User: The target is the bacillithiol system redox-active protein YtxJ from Chitinophagaceae.

Target sequence: MLNWISLTEIDELIRIKEKSFQKPQVLFKHSTRCGTSSLVLNRLERAKEIPEADFYFVDLIRYRNVSNKIADLFNVYHESPQVLLIKNGKCYYEESHLGIDMHELNDQIALLN

Starting minibinder: MRFYRNFEGFSREDFLEAINEYYKYIRRRNGRRNLRERYLIKKEAKRRIREARSPEEMRRIMEDFMRIMDRYQ

Structure prediction before any mutation:
């Protein structure tokens, strides 16, 4: 059900920021070397209710440059794993580690409407 | 729910997780009311914990966070 868009290049972030004025953009930063990250990914993929948003997956091991640019562009403290909700060009909500929860994400997106 | 006393032996990571746990506890009682406001309070508390220079400072930040969040019960 959840369809990940693989985010591998920095210039994609500018397009995501632009798309965020029309539709919420969700960025998930994942580390394959982190057990917590894998647990969180599994929980997100098992979620029964998926919000209306585009979902992007960032492999932190392979694409650290993208991860670094996310922190810079959206002025957020880097965490791993981390989810960011981008709307109207800004990071409206972010969460990390075991705090990442699809129910909370759904509620935050609902507040945008 | 019984929350931490004294926070003895807590690392910075332990405080960050305790903030998440307390936020979830308040959310259960408060639902979606003031969700944006409560999130911003949590975000600021985490920022202060990341910048804190001692366990004592982190303890005070956590205590302040819980006191502020209690207003949303």
């Amino acid at each position: 059900m959840l369809n990940w868009i693989s985010l591998t290049e920095i210039d994609e972030l500018i397009r995501i920021k632009e798309k965020s004025f029309q539709k919420p953009q969700v960025l998930f930063k994942h580390s394959t070397r982190c057990g917590t990250s894998s647990l969180v990914l599994n929980r997100l993929e098992r979620a029964k209710e998926i919000p209306e948003a585009d979902f992007y997956f960032v492999d932190l091991i392979r694409y650290r440059n993208v991860s670094n640019k996310i922190a810079d562009l959206f002025n957020v403290y880097h965490e791993s794993p981390q989810v960011l909700l981008i709307k109207n060009g800004k990071c409206y909500y972010e969460e990390s580690h075991l705090g990442i929860d699809m129910h909370e994400l759904n509620d935050q997106i609902a507040l945008l409407n | 729910m019984r929350f931490y006393r004294n926070f003895e032996g807590f690392s910075r990571e332990d405080f960050l997780e305790a903030i998440n746990e307390y936020y979830k506890y308040i959310r259960r009682r408060n639902g979606r009311r003031n969700l944006r406001e409560r999130y911003l309070i949590k975000k600021e508390a985490k920022r202060r914990i990341r910048e804190a220079r001692s366990p004592e400072e982190m303890r005070r930040i956590m205590e302040d966070f819980m006191r502020i969040m209690d207003r949303y019960q």

All structures and binding effects here are computed, not measured.

The first mutation is N20->R, in helix 1 of the binder, where N20 only grazes target E95, S96 and G99. Is this mutant predicted to bind more strongly than the starting design?

Expert: Yes, far more strongly in the prediction, and it becomes the current lead. R20 forms a salt bridge with target E79, lies against E95 and H97, and hydrogen-bonds to S96 and H97. Binder K46 also gains salt bridges to target E79 and E94, while binder R50 loses its own to E79, and binder K24 comes near the like-charged target R43. The gain probably comes from a long, positive side chain reaching an acidic patch that asparagine hardly engages.

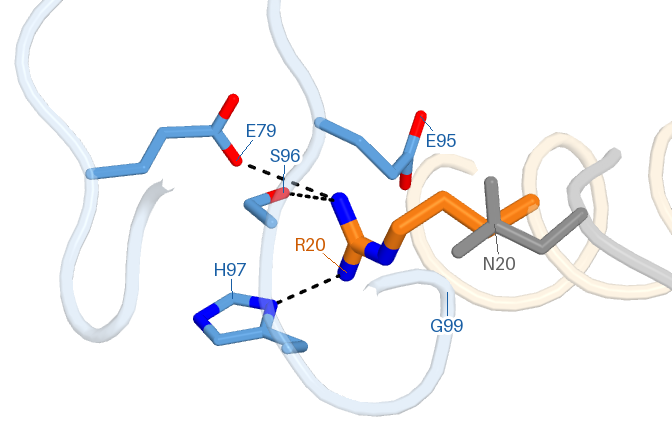
N20->R with target E79, E95, S96, H97 and G99, showing the old side chain in gray, the new one in orange and target residues in blue. Throughout, dashed lines are the polar contacts of just the one model drawn; some don't hold up in repeat predictions, and the text doesn't count them.

User: Binder Y39, in helix 2, rests against target Y93 and hydrogen-bonds to the backbone of E94. Is modelled complex formation favoured or disfavoured by Y39->F?

Expert: It is predicted to be disfavoured, so Y39 stays. F39 contacts target Y93 and E94 but has no hydroxyl to bond with the backbone, which is the likely cost.

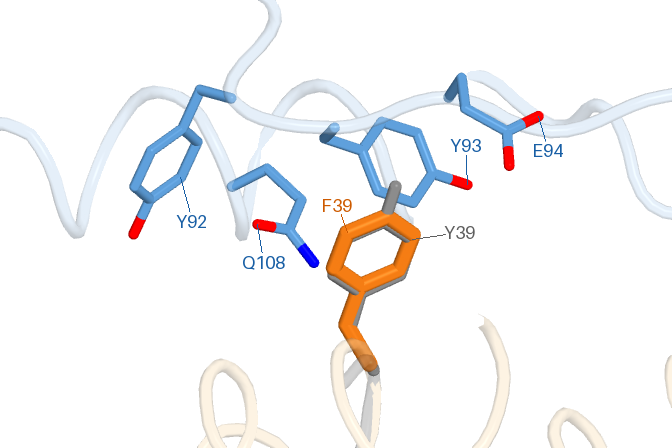
Y39->F beside target Y92, Y93, E94 and Q108.

User: In helix 2, binder K46 forms salt bridges with target E79 and E94. Does K46->P sacrifice predicted binding strength?

Expert: Yes, computed strength drops, and the current lead stands. P46 makes no lasting target contact, and binder R20 loses its salt bridge to target E79. Proline lacks a backbone NH and may distort the helix, so the lost charge need not be the cause.

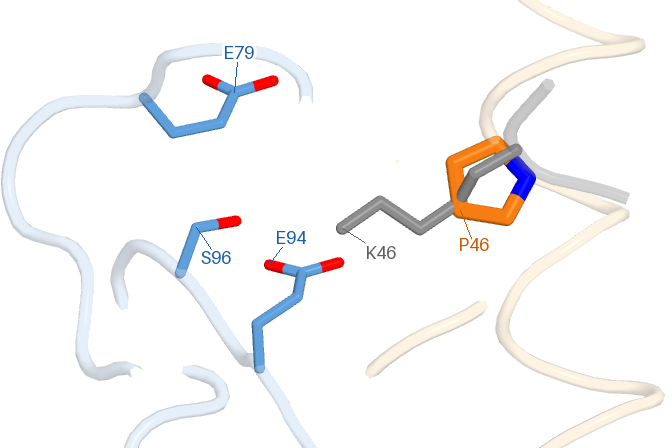
K46->P with target E79, E94 and S96.

User: Binder D14, in helix 1, has no persistent contact with the target. Is the D14->Q mutant expected to bind more strongly than the current lead?

Expert: No, it is predicted to be about equivalent and is not kept. Q14 also stays clear of the target, which probably explains why removing the charge matters little.

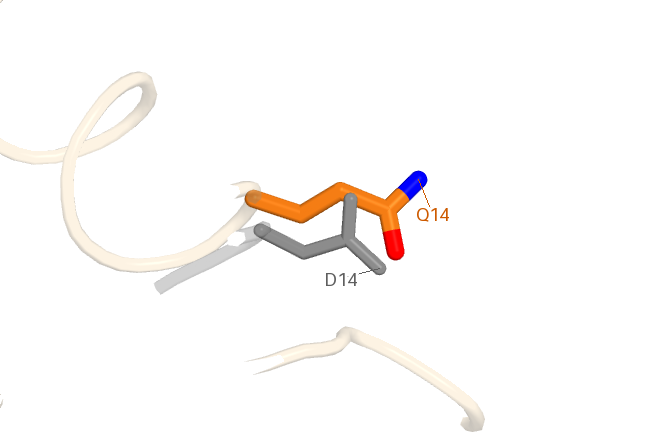
D14->Q, with no target residue near enough to draw.

User: Binder R27, in helix 1, lies against target E104 and forms salt bridges with E104 and D107. Does R27->Y favour or disfavour the modelled complex?

Expert: It favours it in the prediction, and the current lead becomes N20->R + R27->Y. Y27 sits against target E104 and D107, hydrogen-bonding to D107 and to the backbone of H103 and E104. Binder K24 now touches target G99, bonds to its backbone, pairs with D101 and is no longer close to R43, though binder R20 slips off target E95. A hydroxyl-bearing ring seems to fit this target helix better than another positive charge, and the changes around K24 may contribute.

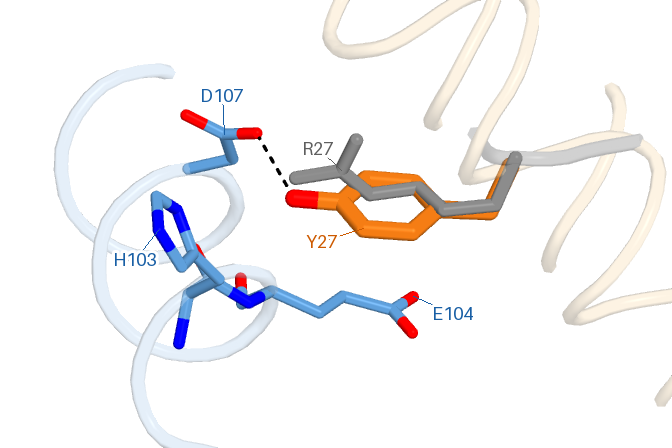
R27->Y beside target H103, E104 and D107.

User: Binder K43, in helix 2, makes no consistent target contact. Does K43->Q give up predicted strength?

Expert: No, predicted strength is preserved, but with no clear gain K43 stays. Q43 adds a hydrogen bond to target E94, perhaps worth little more than the bonds to water it replaces.

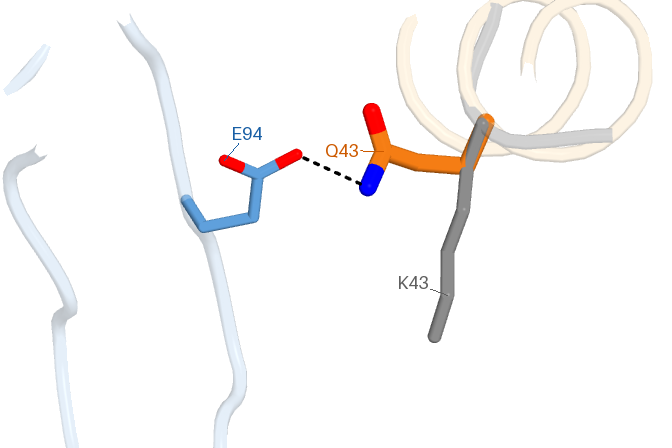
K43->Q with target E94.

User: Binder R2 lies in the N-terminal loop, without a stable target contact. Is the R2->E mutant a stronger predicted binder than the current lead?

Expert: No, it is computed to be roughly equal, and R2 remains. E2 does not engage the target either, so the charge reversal is probably too distant to matter.

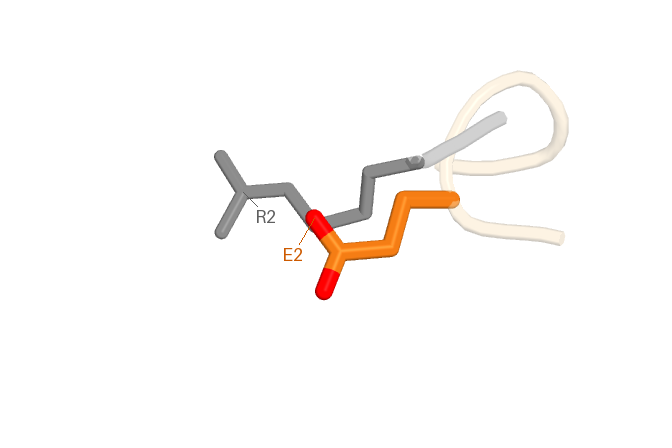
R2->E, with no target residue within drawing range.

User: Binder E13, in helix 1, is also away from the interface. Is predicted complex formation favoured or disfavoured by E13->D?

Expert: Neither; modelled formation is essentially unaffected, and the mutation is dropped. D13 keeps the charge and likewise makes no lasting contact, so the target presumably sees little difference.

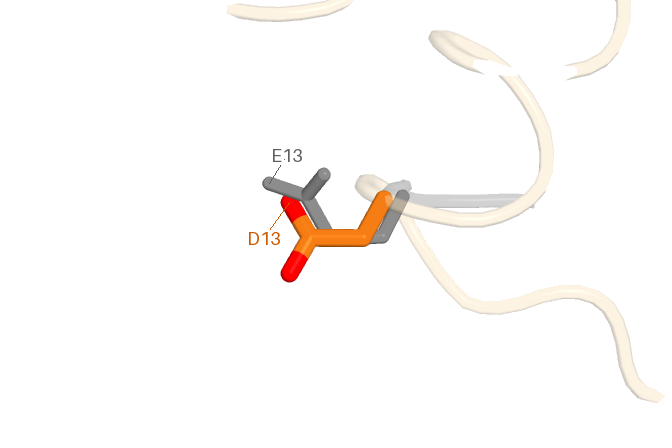
E13->D, with no target residue close enough to show.

User: Binder K46 still pairs with target E79 and E94 from helix 2. Does K46->I sacrifice modelled binding strength?

Expert: No, modelled strength holds about level, and the current lead keeps K46. I46 loses those salt bridges and binder R20 lets go of target H97, but binder R50 regains its bridge to target E79, possibly compensating. Since isoleucine also removes the charge, the earlier proline penalty more likely reflects a disturbed backbone.

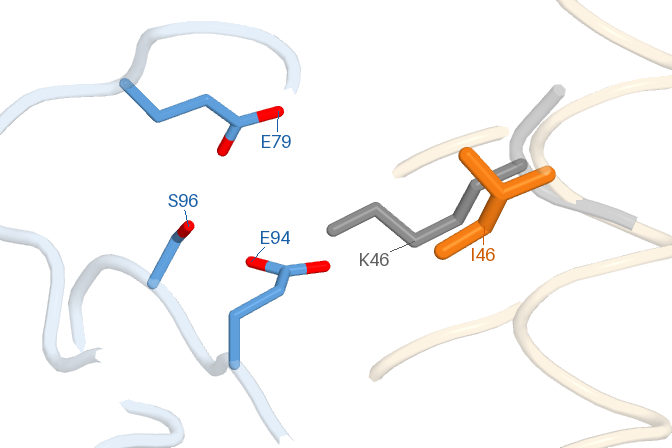
K46->I with target E79, E94 and S96.

User: Binder R32, in the loop between helices 1 and 2, leans on target D107 and forms a salt bridge with it. Is the R32->K mutant predicted to bind more strongly than the current lead?

Expert: No, the prediction is about equivalent, so R32 stays. K32 still lies against target D107 but loses the salt bridge. A positive side chain close to that acid may be enough.

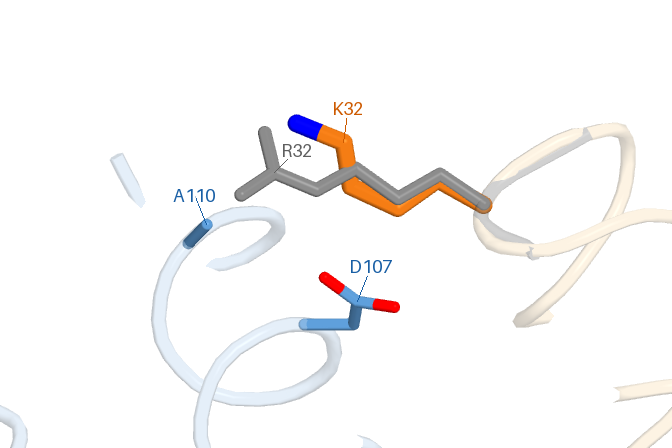
R32->K near target D107 and A110.

User: Binder L35, in helix 2, nestles against target D107, Q108 and L111. Does L35->P favour or disfavour the computed complex?

Expert: It is predicted to disfavour it heavily, and L35 is retained. P35 touches only target L111. Binder Y27 loses its hydrogen bonds to the backbone of target H103 and E104, and binder K24 no longer rests on target G99. Proline probably fills the site poorly and may bend the helix, unsettling neighbouring contacts.

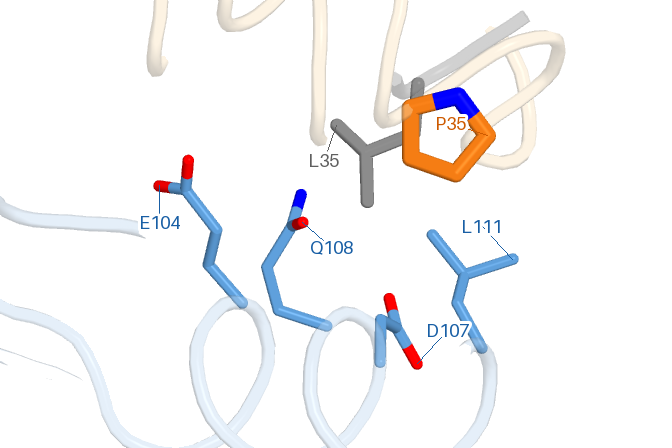
L35->P with target E104, D107, Q108 and L111.

User: Binder R36, in helix 2, lies along target Y92 and hydrogen-bonds to its backbone. Does R36->K cost predicted binding strength?

Expert: No, expected strength is about the same, and the current lead is unchanged. K36 only brushes target Y92 and L111, which suggests that arginine's contacts here contribute little.

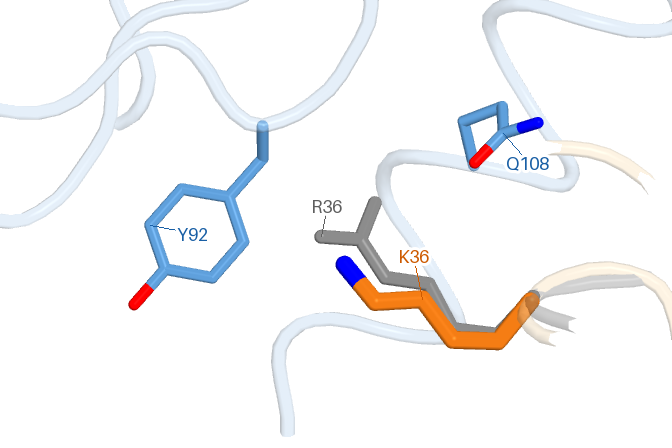
R36->K beside target Y92 and Q108.

User: Binder G31, in the loop after helix 1, scarcely reaches target D107. Is the G31->A mutant a stronger binder than the current lead in the predictions?

Expert: No, it is predicted to be comparable and is not carried forward. A31 makes similarly faint contact with target D107, so the loop appears to accept a methyl group without profiting from it.

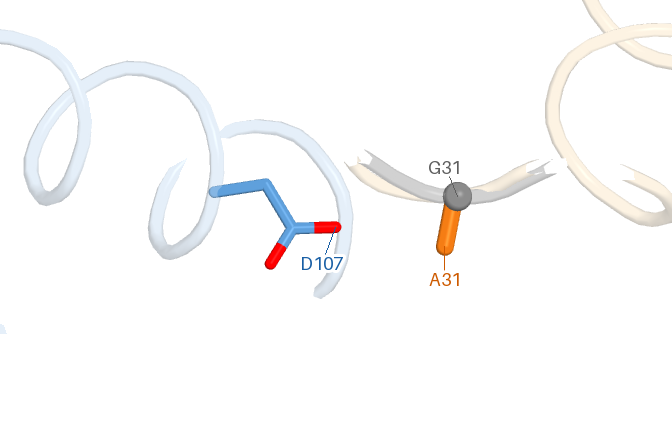
G31->A near target D107.

User: In that loop, binder R32 retains its close contact and salt bridge with target D107. Is modelled complex formation favoured or disfavoured by R32->H?

Expert: Disfavoured, according to the prediction, so arginine stays. H32 hardly meets target D107. Histidine is shorter and mostly neutral, so, given that lysine is tolerated, this position probably needs reach, positive charge or both.

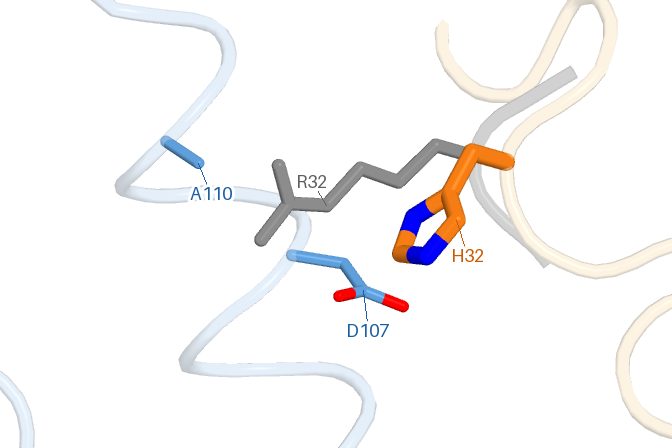
R32->H with target D107 and A110.

User: Back in helix 2, binder L35 contacts target D107, Q108 and L111. Does L35->H sacrifice computed binding strength?

Expert: Yes, predicted strength falls sharply, and leucine stays. H35 hydrogen-bonds to target E104 and Q108 and touches both, as well as L111. As with proline, however, the contact with target D107 goes, and binder Y27 loses its backbone bonds to target H103 and E104. Leucine's nonpolar shape seems to seat this region in a way that new polar bonds cannot replace.

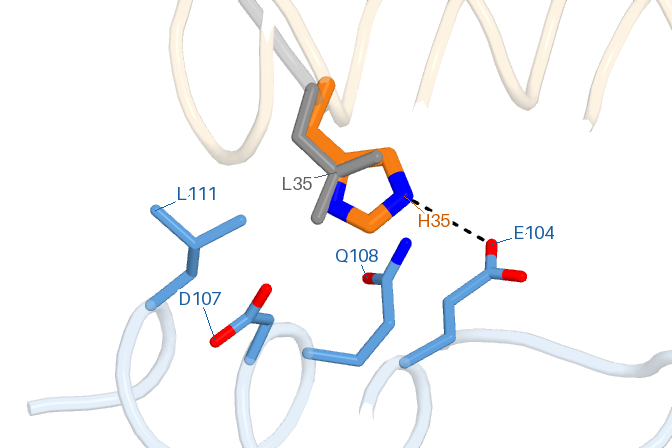
L35->H among target E104, D107, Q108 and L111.

User: Its helix 2 neighbour, binder R36, contacts target Y92 and bonds to its backbone. Is the R36->I mutant expected to bind more strongly than the current lead?

Expert: No, computed binding is about equivalent, and R36 remains. I36 exchanges target Y92 for contact with L111. Together with the lysine result, this suggests a permissive position.

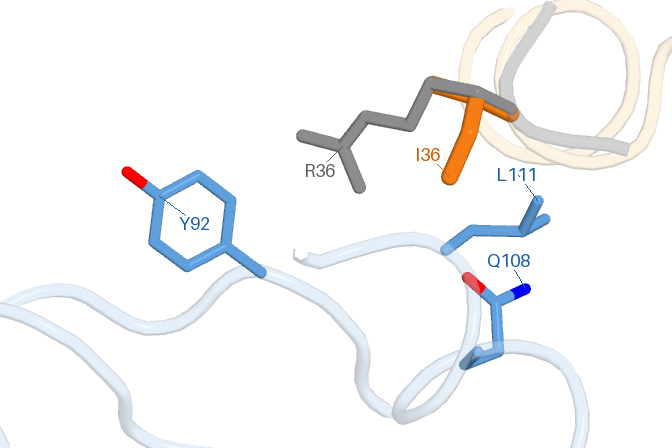
R36->I with target Y92, Q108 and L111.

User: Binder R50, in helix 2, rests against target Y77 in the current lead. Does R50->F favour or disfavour predicted complex formation?

Expert: Formation is predicted to be favoured, and this mutant becomes the current lead. F50 lies against target Y77 and E79, and binder E51 gains a hydrogen bond to Y77. Arginine has no salt bridge to give up in this background, and an aromatic ring probably fits this tyrosine-bearing loop better.

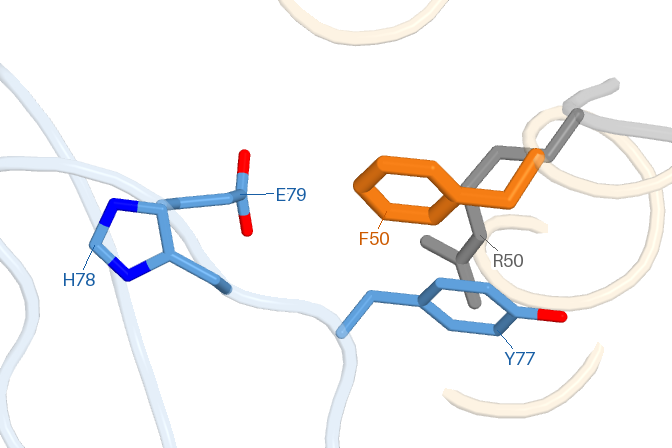
R50->F beside target Y77, H78 and E79.

User: Which design is best overall, and what does this target want from a binder?

Expert: The best is N20->R + R27->Y + R50->F, predicted to bind far more strongly than the starting design, with a confidently modelled interface.

Final sequence: MRFYRNFEGFSREDFLEAIREYYKYIYRRNGRRNLRERYLIKKEAKRRIFEARSPEEMRRIMEDFMRIMDRYQ

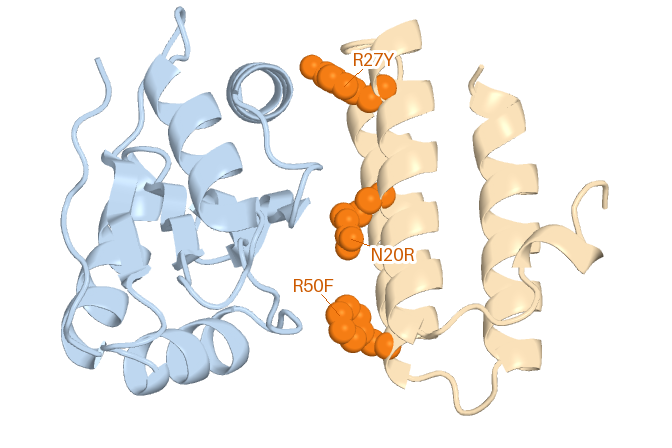
The whole final complex, with the target in pale blue, the binder in pale orange and side chains that differ from the start as orange spheres.

The predictions favour a binder that meets this acidic surface with both long, positive side chains and well-fitted rings. On helix 1, that means arginine at 20, reaching target E79, S96 and H97, and tyrosine at 27, bonding to target H103, E104 and D107. In the loop, position 32 suits arginine or lysine beside target D107.

On helix 2, they favour leucine at 35 against target D107, Q108 and L111, tyrosine at 39 for the backbone of target E94, and phenylalanine at 50 against target Y77. Binder Y23, K24 and K42 add polar contacts with target acids, although no mutant tests them. Binder positions 2, 13, 14, 31, 36 and 43 tolerate the substitutions tried without clear benefit, and 46 accepts isoleucine.

The predictions argue against proline at binder positions 35 or 46, histidine at 32 or 35, and removing the hydroxyl at 39. Nor do they reward positive charge everywhere: at 27 and 50, an aromatic side chain gives better modelled binding than arginine.